The target is a Type I restriction enzyme R protein N-terminal domain-containing protein from Kyrpidia.

Target sequence: MKMFRPDFYVVRKRVEKSLNMLIRNDIYLFEIDVHERTIAHRLAVYLEKEFSSWNIDCEYNRNGYNPKLINLGSRGERRAYPDIIIHHRGTSSNLLAIEMKKLPTQVDPETDKDKLKQYIRHLDYKFGLFLLLSTSIPGCGISEIEWFDEHGRTLS

Starting nanobody, numbered sequentially along the chain: QVQLAESGGGLVQAGGSLRLSCAASGRNFRIANMGWFRQAPGKERDFVAGIVAILGTSYYADSVKGRFTITRDNYKNTLYLQMDSLKPEDTAVYYCKGLAKNLLTGEYSDVWGQGTLVTVSS

Computed backbone of the complex, before any changes:
């Protein structure tokens, strides 16, 4: 049974509040260039406060009871799990999938966006969010925020 | 070809105030993040204050919290640093830095200004 999934405005405001808390409280982690997983953990802590009726999971590899797999072209099917998801565990109620990437990078961020889009379409997430982070350099923070609808179309 | 230009430095007595400006100019760019840094004689360059442009969130070094305020005018592509309750220890060359995205290529690069001297007399 799918539960009510809030609209984009509500989700965006709650996420932006969480991102503001991340910057204000944990900018040191950006400055010392920790792994995305460390930043994702801190963001997930703030998201739990804003999405208290939802489960917030990092690198979650299930859809219900089954492993999450997506087709990655010539690589075949692979486990695909975003950095953070907002969902109800054990159900098909999937609200938001978040993918994060650090600058500087050798990998085109569009690759990570494509994986996110396939994930949200395949697993029926209402929204996707891509965050491009700048770390280890003066002027750390979040360089891009890009939202996607359930069809992988850019929302803003 | 983004360029940053600082202004507003000078000599001020302890307890006084100054306002620094950093104007960004160029074509086909967006500034993602900006900040102020300073370098006192014989010392390494230190972080002062930063702003995450897309969120409007500012953050500060402990030594300036409560005394300095960073703001940005998105329309003018200009960063400001309001410095109040200045101390002799604030004497330094102040540098503006930005993380710029080239809107034609999508590439990010660091851009630094040339610096503006602030001297705080006791």
């Amino acid at each position: 049974m799918k539960m009510f999934r809030p609209d984009f405005y509500v989700v965006r405001k709650r996420v932006e509040k969480s991102l503001n808390m991340l910057i204000r409280n944990d900018i040191y982690l950006f400055e010392i260039d920790v792994h995305e997983r460390t930043i994702a953990h801190r963001l997930a802590v703030y998201l739990e406060k804003e999405f208290s009726s939802w489960n917030i999971d990092c690198e979650y590899n299930r859809n219900g009871y089954n492993p999450k797999l997506i087709n990655l072209g010539s690589r075949g099917e692979r486990r695909a799990y975003p950095d953070i998801i907002i969902h109800h565990r054990g159900t098909s109620s999937n609200l938001l999938a978040i993918e994060m990437k650090k600058l500087p990078t050798q990998v085109d961020p569009e690759t990570d966006k494509d994986k996110l889009k396939q994930y949200i379409r395949h697993l029926d997430y209402k929204f996707g969010l891509f965050l491009l982070l700048s770390t280890s350099i003066p002027g750390c923070g979040i360089s891009e925020i890009e939202w996607f609808d359930e069809h992988g179309r850019t929302l803003s | 070809q983004v360029q940053l230009a600082e202004s507003g430095g000078g000599l001020v007595q302890a307890g006084g105030s100054l306002r620094l400006s950093c104007a960004a100019s160029g074509r086909n760019f967006r500034i993602a993040n900006m900040g102020w840094f300073r370098q006192a004689p014989g010392k390494e360059r230190d972080f002062v204050a930063g702003i995450v442009a897309i969120l409007g969130t500012s953050y500060y070094a402990d030594s300036v919290k409560g005394r300095f305020t960073i703001t940005r005018d998105n329309y003018k592509n200009t960063l400001y640093l309001q410095m109040d309750s200045l101390k002799p220890e604030d004497t330094a060359v102040y540098y503006c830095k930005g993380l710029a995205k080239n809107l034609l290529t999508g590439e990010y690069s660091d851009v630094w200004g040339q610096g503006t001297l602030v001297t705080v007399s006791s």

The structures and the effect of every sequence change come from computational prediction, not measurement.

Step 1. Is N33L + N102D + D110N bad news for binding?

Result: Yes, predicted binding suffers badly, and the starting nanobody remains the reference, the design to beat. In CDR1, N33 hydrogen-bonds to target S134, S143 and the G139 backbone, while the two CDR3 positions make no steady contact. The variant cannot be placed reliably, and no single substitution can be blamed.

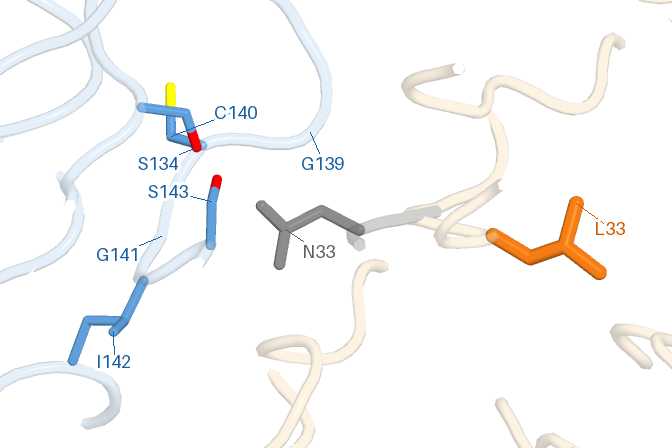
N33L overlaid on the earlier pose, with the old side chain gray, the new one orange, and target residues including S134, G139 and S143 blue. Only one of the repeated predictions is pictured each time, with dashes for its possible hydrogen bonds; the description keeps to bonds found in a majority of the models.

Step 2. Does the A53L variant retain less affinity than the reference?

Result: No, it is predicted to hold more, and becomes the reference. Neither side chain at this CDR2 position steadily touches the target, and neighboring I54 loses its contact with target I142. The contacts do not explain the gain.

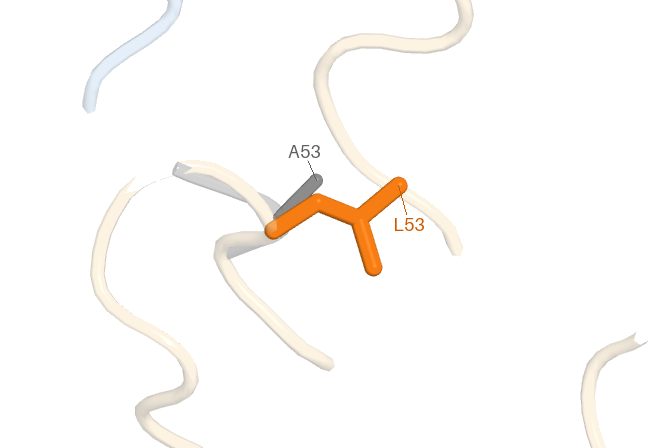
A53L, with no target residue close enough to draw.

Step 3. Does A32S push affinity up or down?

Result: Neither direction, the prediction suggests, so the reference stands. In CDR1, A32 rests against target S143. Serine keeps that contact and adds a hydrogen bond to it, which may only repay the cost of taking a hydroxyl out of water.

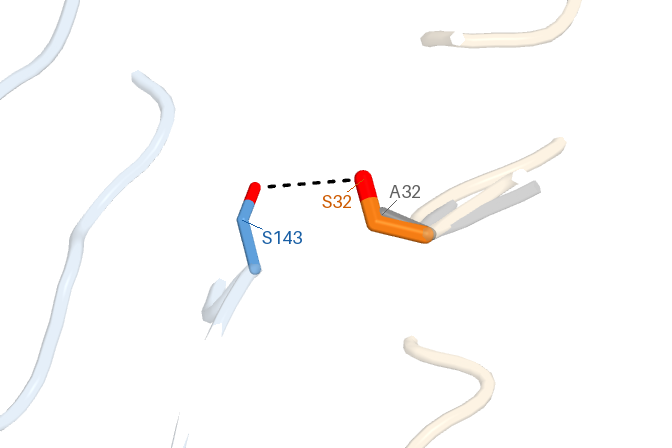
A32S beside target S143.

Step 4. Is A32M bad news for binding?

Result: Yes, modelled binding falls steeply. Methionine reaches target S143 and E144, but binder R30 and Y108 lose their contacts with S143, and binder N33 its hydrogen bond to target S134. The longer side chain probably crowds its neighbors.

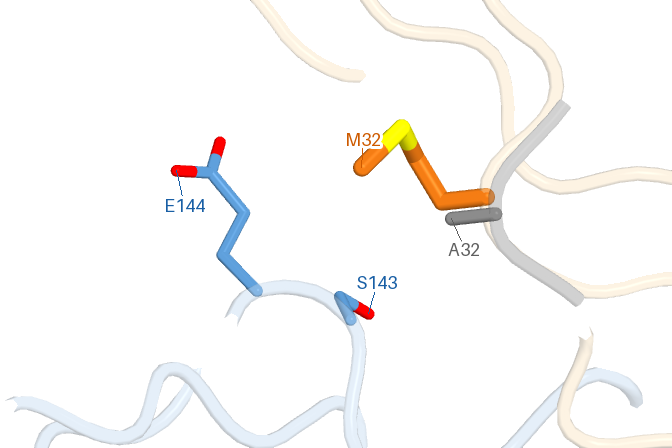
A32M beside target S143 and E144.

Step 5. Does V52T leave less affinity than the reference has?

Result: Yes, far less is predicted. In CDR2, V52 nestles against target I23 and I142; with threonine, no dependable binding arrangement emerges. The two side chains are similar in shape, so the likely problem is a polar hydroxyl facing two hydrophobic isoleucines.

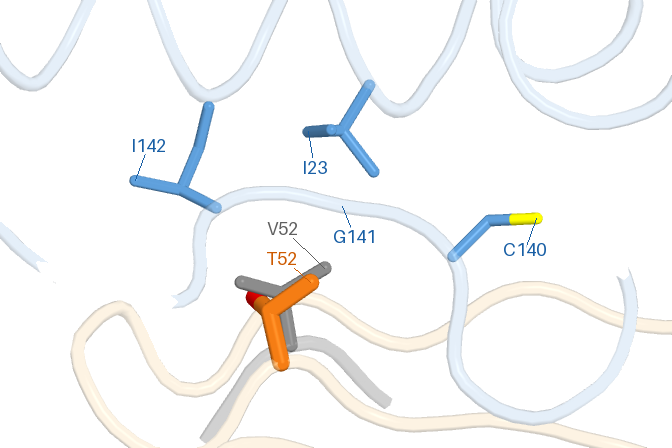
V52T near target I23, C140, G141 and I142.

Step 6. Which way does L99F move affinity, up or down?

Result: Neither, by the prediction, and leucine stays. In CDR3, L99 only grazes target S134 and S143. The larger phenylalanine lies against target L103 and S134, but that added contact brings no clear benefit to this reference.

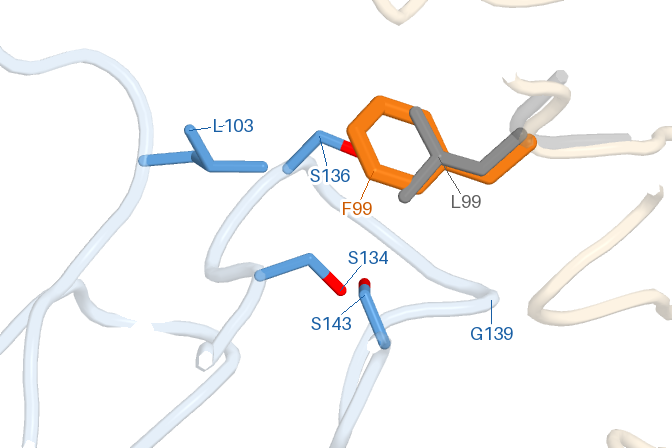
L99F near target L103, S134 and S143.

Step 7. Is A32S + N33L + I54V bad news for binding?

Result: No, predicted binding rises, and all three enter the reference. S32 adds a hydrogen bond to target S143. Position 33 trades its hydrogen bond to target S134 for packing against C140 and G141, while position 54 shifts from target E144 to hydrophobic I142 and keeps I145.

Better nonpolar packing may be responsible, but no substitution earns the credit alone. N33L also appears in the steep loss of step 1, so the accompanying changes matter.

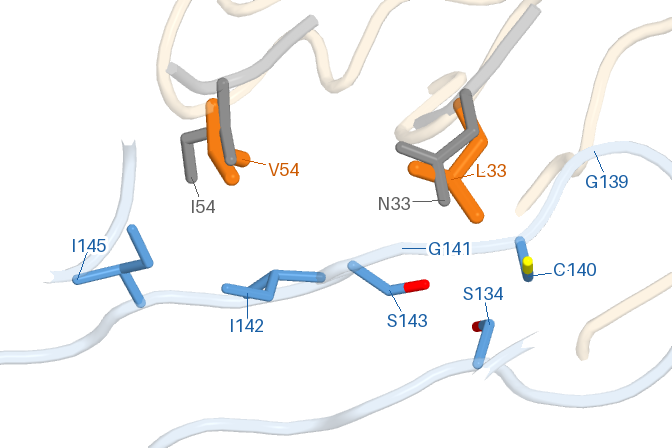
N33L and I54V near target S134, C140, G141, I142 and I145.

Step 8. Does the T57F variant retain less affinity than the reference?

Result: Yes, it is expected to retain much less. In CDR2, T57 hydrogen-bonds to N20 and touches I23 and R24 on a target helix. The variant has no reliable placement. Phenylalanine cannot supply that hydrogen bond and may be too bulky beside the helix.

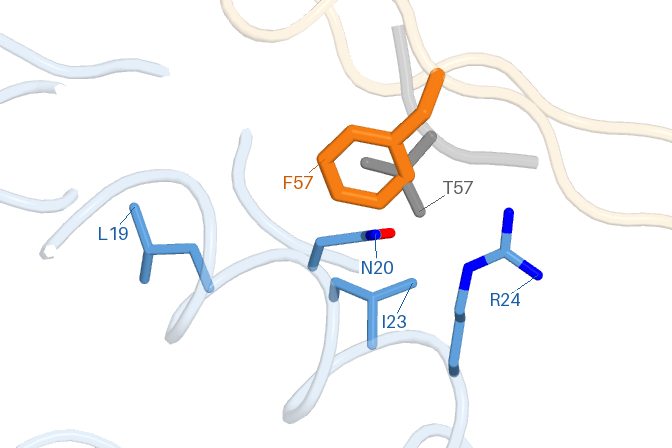
T57F near target L19, N20, I23 and R24.

Step 9. Does G106R send affinity up or down?

Result: Computed affinity hardly moves, so glycine stays. G106 in CDR3 has no steady target partner, whereas arginine forms a salt bridge with target D108. This pair lies outside the main patch, where water may screen its attraction.

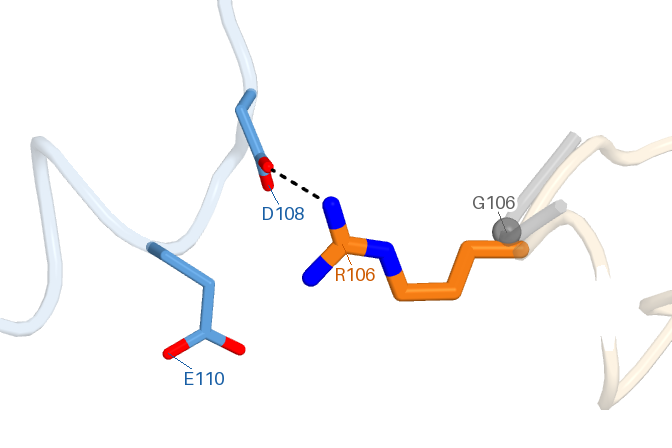
G106R near target D108 and E110.

Step 10. Does K101W spell trouble for binding?

Result: Yes, predicted binding drops sharply. K101 in CDR3 forms a salt bridge with target E144, and the tryptophan variant cannot be positioned with confidence. A bulky, uncharged ring is presumably a poor replacement for a flexible positive partner to glutamate.

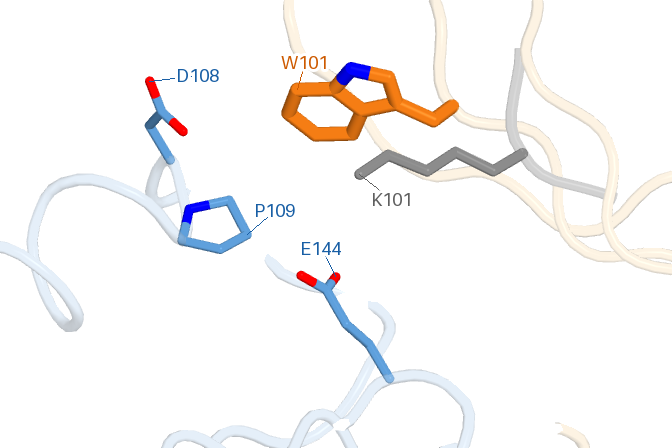
K101W near target D108, P109 and E144.

Step 11. Does the L55F variant hold less affinity than the reference?

Result: Yes, far less in the prediction. L55 in CDR2 sits against target L19 and I145, linking a helix and a strand. How the variant would sit is uncertain. Phenylalanine is also hydrophobic, so its size and flat shape are the likelier problem.

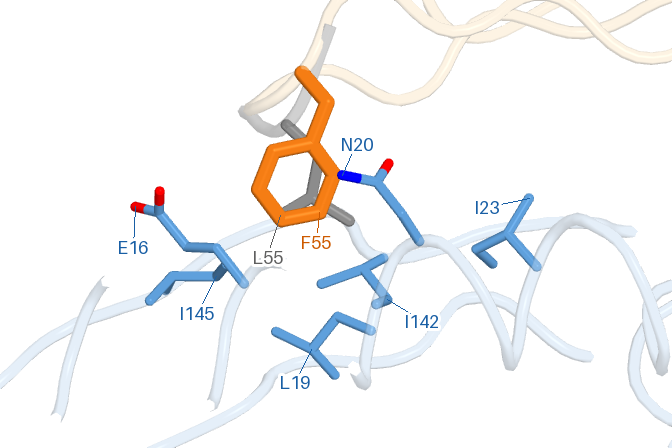
L55F near target L19, I23, I142 and I145.

Step 12. Does L99F push the current reference's affinity up or down?

Result: Up, as modelled, and F99 joins the reference. Where leucine just brushes target S134 and S143, the ring meets L103, S134 and now I137. The same substitution is neutral in step 6, so the changes from step 7 may let it reach this extra hydrophobic partner.

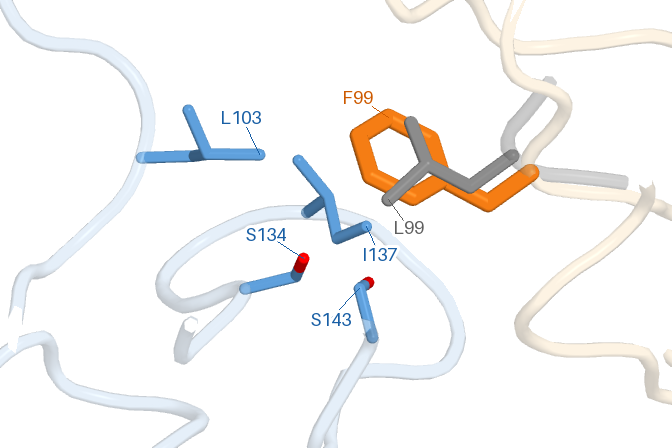
L99F near target L103, S134, I137 and S143.

Step 13. Is R30Y + T57I + K101R bad news for binding?

Result: Yes, predicted binding suffers greatly. Position 30 in CDR1 exchanges a salt bridge with target E144 for a hydrogen bond to the S143 backbone. I57 still touches the target helix but loses the hydrogen bond to N20, while R101 preserves the bridge to E144. Either lost polar contact could matter, but the effects are not separated.

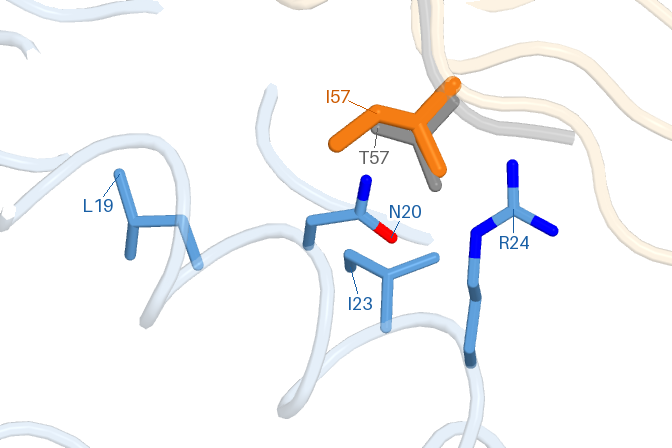
T57I near target L19, N20, I23 and R24.

Step 14. Does the K101N variant retain less affinity than the reference?

Result: Yes, its computed affinity is far lower. Short, neutral asparagine loses the salt bridge with target E144 and finds no steady replacement. Other contacts rearrange, with binder Y108 leaving target S143 and binder W112 leaving target P138. Together with K101W, this suggests that position 101 needs its positive charge.

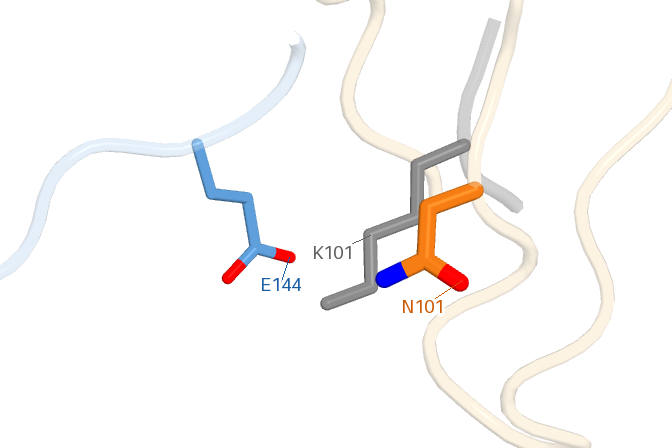
K101N beside target E144.

Step 15. Does Y59R move affinity up or down?

Result: Neither direction, as far as the prediction shows, and tyrosine stays. At this CDR2 position, arginine keeps the contact with target I27 and the hydrogen bond to the C140 backbone. It gives up target I23, and binder F47 loses target G139. The preserved contacts may be the more important ones.

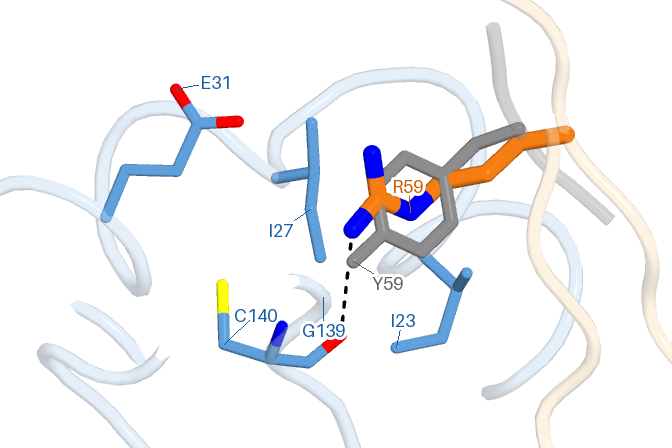
Y59R near target I23, I27, E31 and C140.

Step 16. Does L33A + V52I + L55I spell trouble for binding?

Result: Yes, modelled binding is much weaker. A33 only skims the target loop where leucine meets C140 and G141. I52 adds target C140 to its contacts, while I55 keeps target L19 but loses I145. Binder Y59 gains target G139, but binder S32 and K97 lose their hydrogen bonds to the target. All three positions remain nonpolar, which points to a problem of fit.

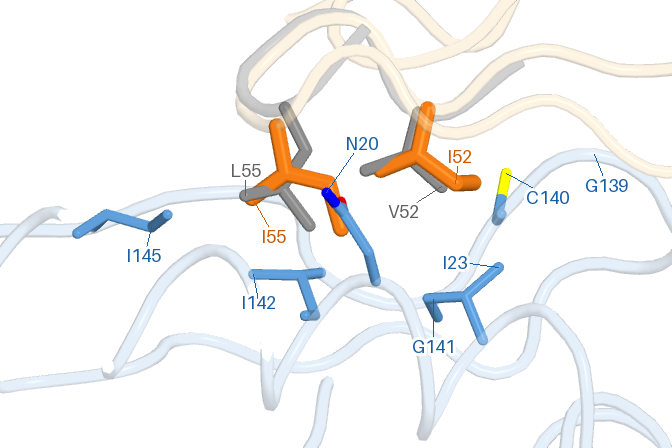
L55I and V52I near target I23, C140, I142 and I145.

Step 17. Does L33A alone leave less affinity than the reference has?

Result: Yes, far less is predicted. Alanine touches target G139 in place of C140 and G141. Binder F37 and K97 gain contact with target I137, but K97 again loses its hydrogen bond to the target's P138 backbone. Leucine's bulk probably helps seat this target loop against the nanobody.

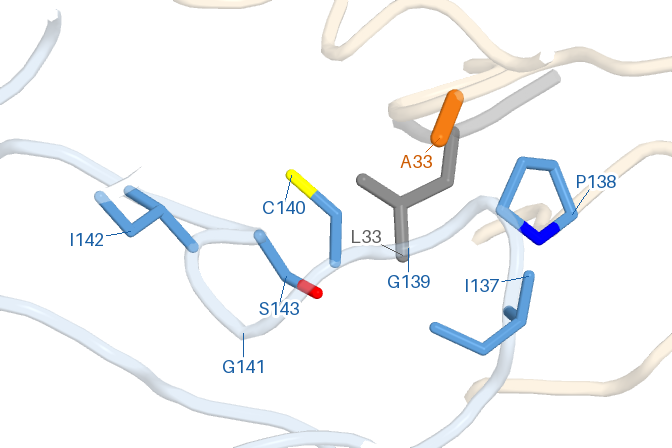
L33A near target P138, G139, C140 and G141.

The best design is the reference from step 12, carrying A32S + N33L + A53L + I54V + L99F. It is predicted to bind far better than the starting nanobody, with a confidently modelled interface.

Final sequence: QVQLAESGGGLVQAGGSLRLSCAASGRNFRISLMGWFRQAPGKERDFVAGIVLVLGTSYYADSVKGRFTITRDNYKNTLYLQMDSLKPEDTAVYYCKGFAKNLLTGEYSDVWGQGTLVTVSS

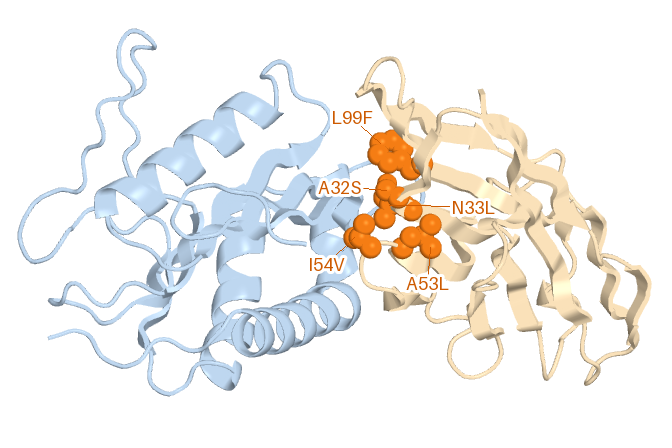
The final complex, with the target pale blue, the binder pale orange and the side chains that differ from the start as orange spheres.

The predictions favor closely fitted aliphatic side chains against the target's hydrophobic patch of L19, I23, I142 and I145, supplied here by binder V52, V54 and L55. Binder L53 helps without any steady contact. Along the target loop from I137 to C140, they favor leucine over alanine at binder position 33 and, once S32, L33 and V54 are present, phenylalanine at 99. Binder F37, F47, K97 and W112 also line that loop, and binder Y108 lies against the nearby strands, though none of these is varied.

Among the polar contacts, the predictions favor a positive side chain at binder position 101 facing target E144, a small residue at 32 beside target S143, and threonine at 57 bonding to target N20. Binder R30 also pairs with E144, though its contribution is not isolated, and position 59 accepts tyrosine or arginine. The changes to avoid are added bulk at 32 or 57, an aromatic ring at 55, a hydroxyl at 52, a very small side chain at 33, and loss of the charge at 101.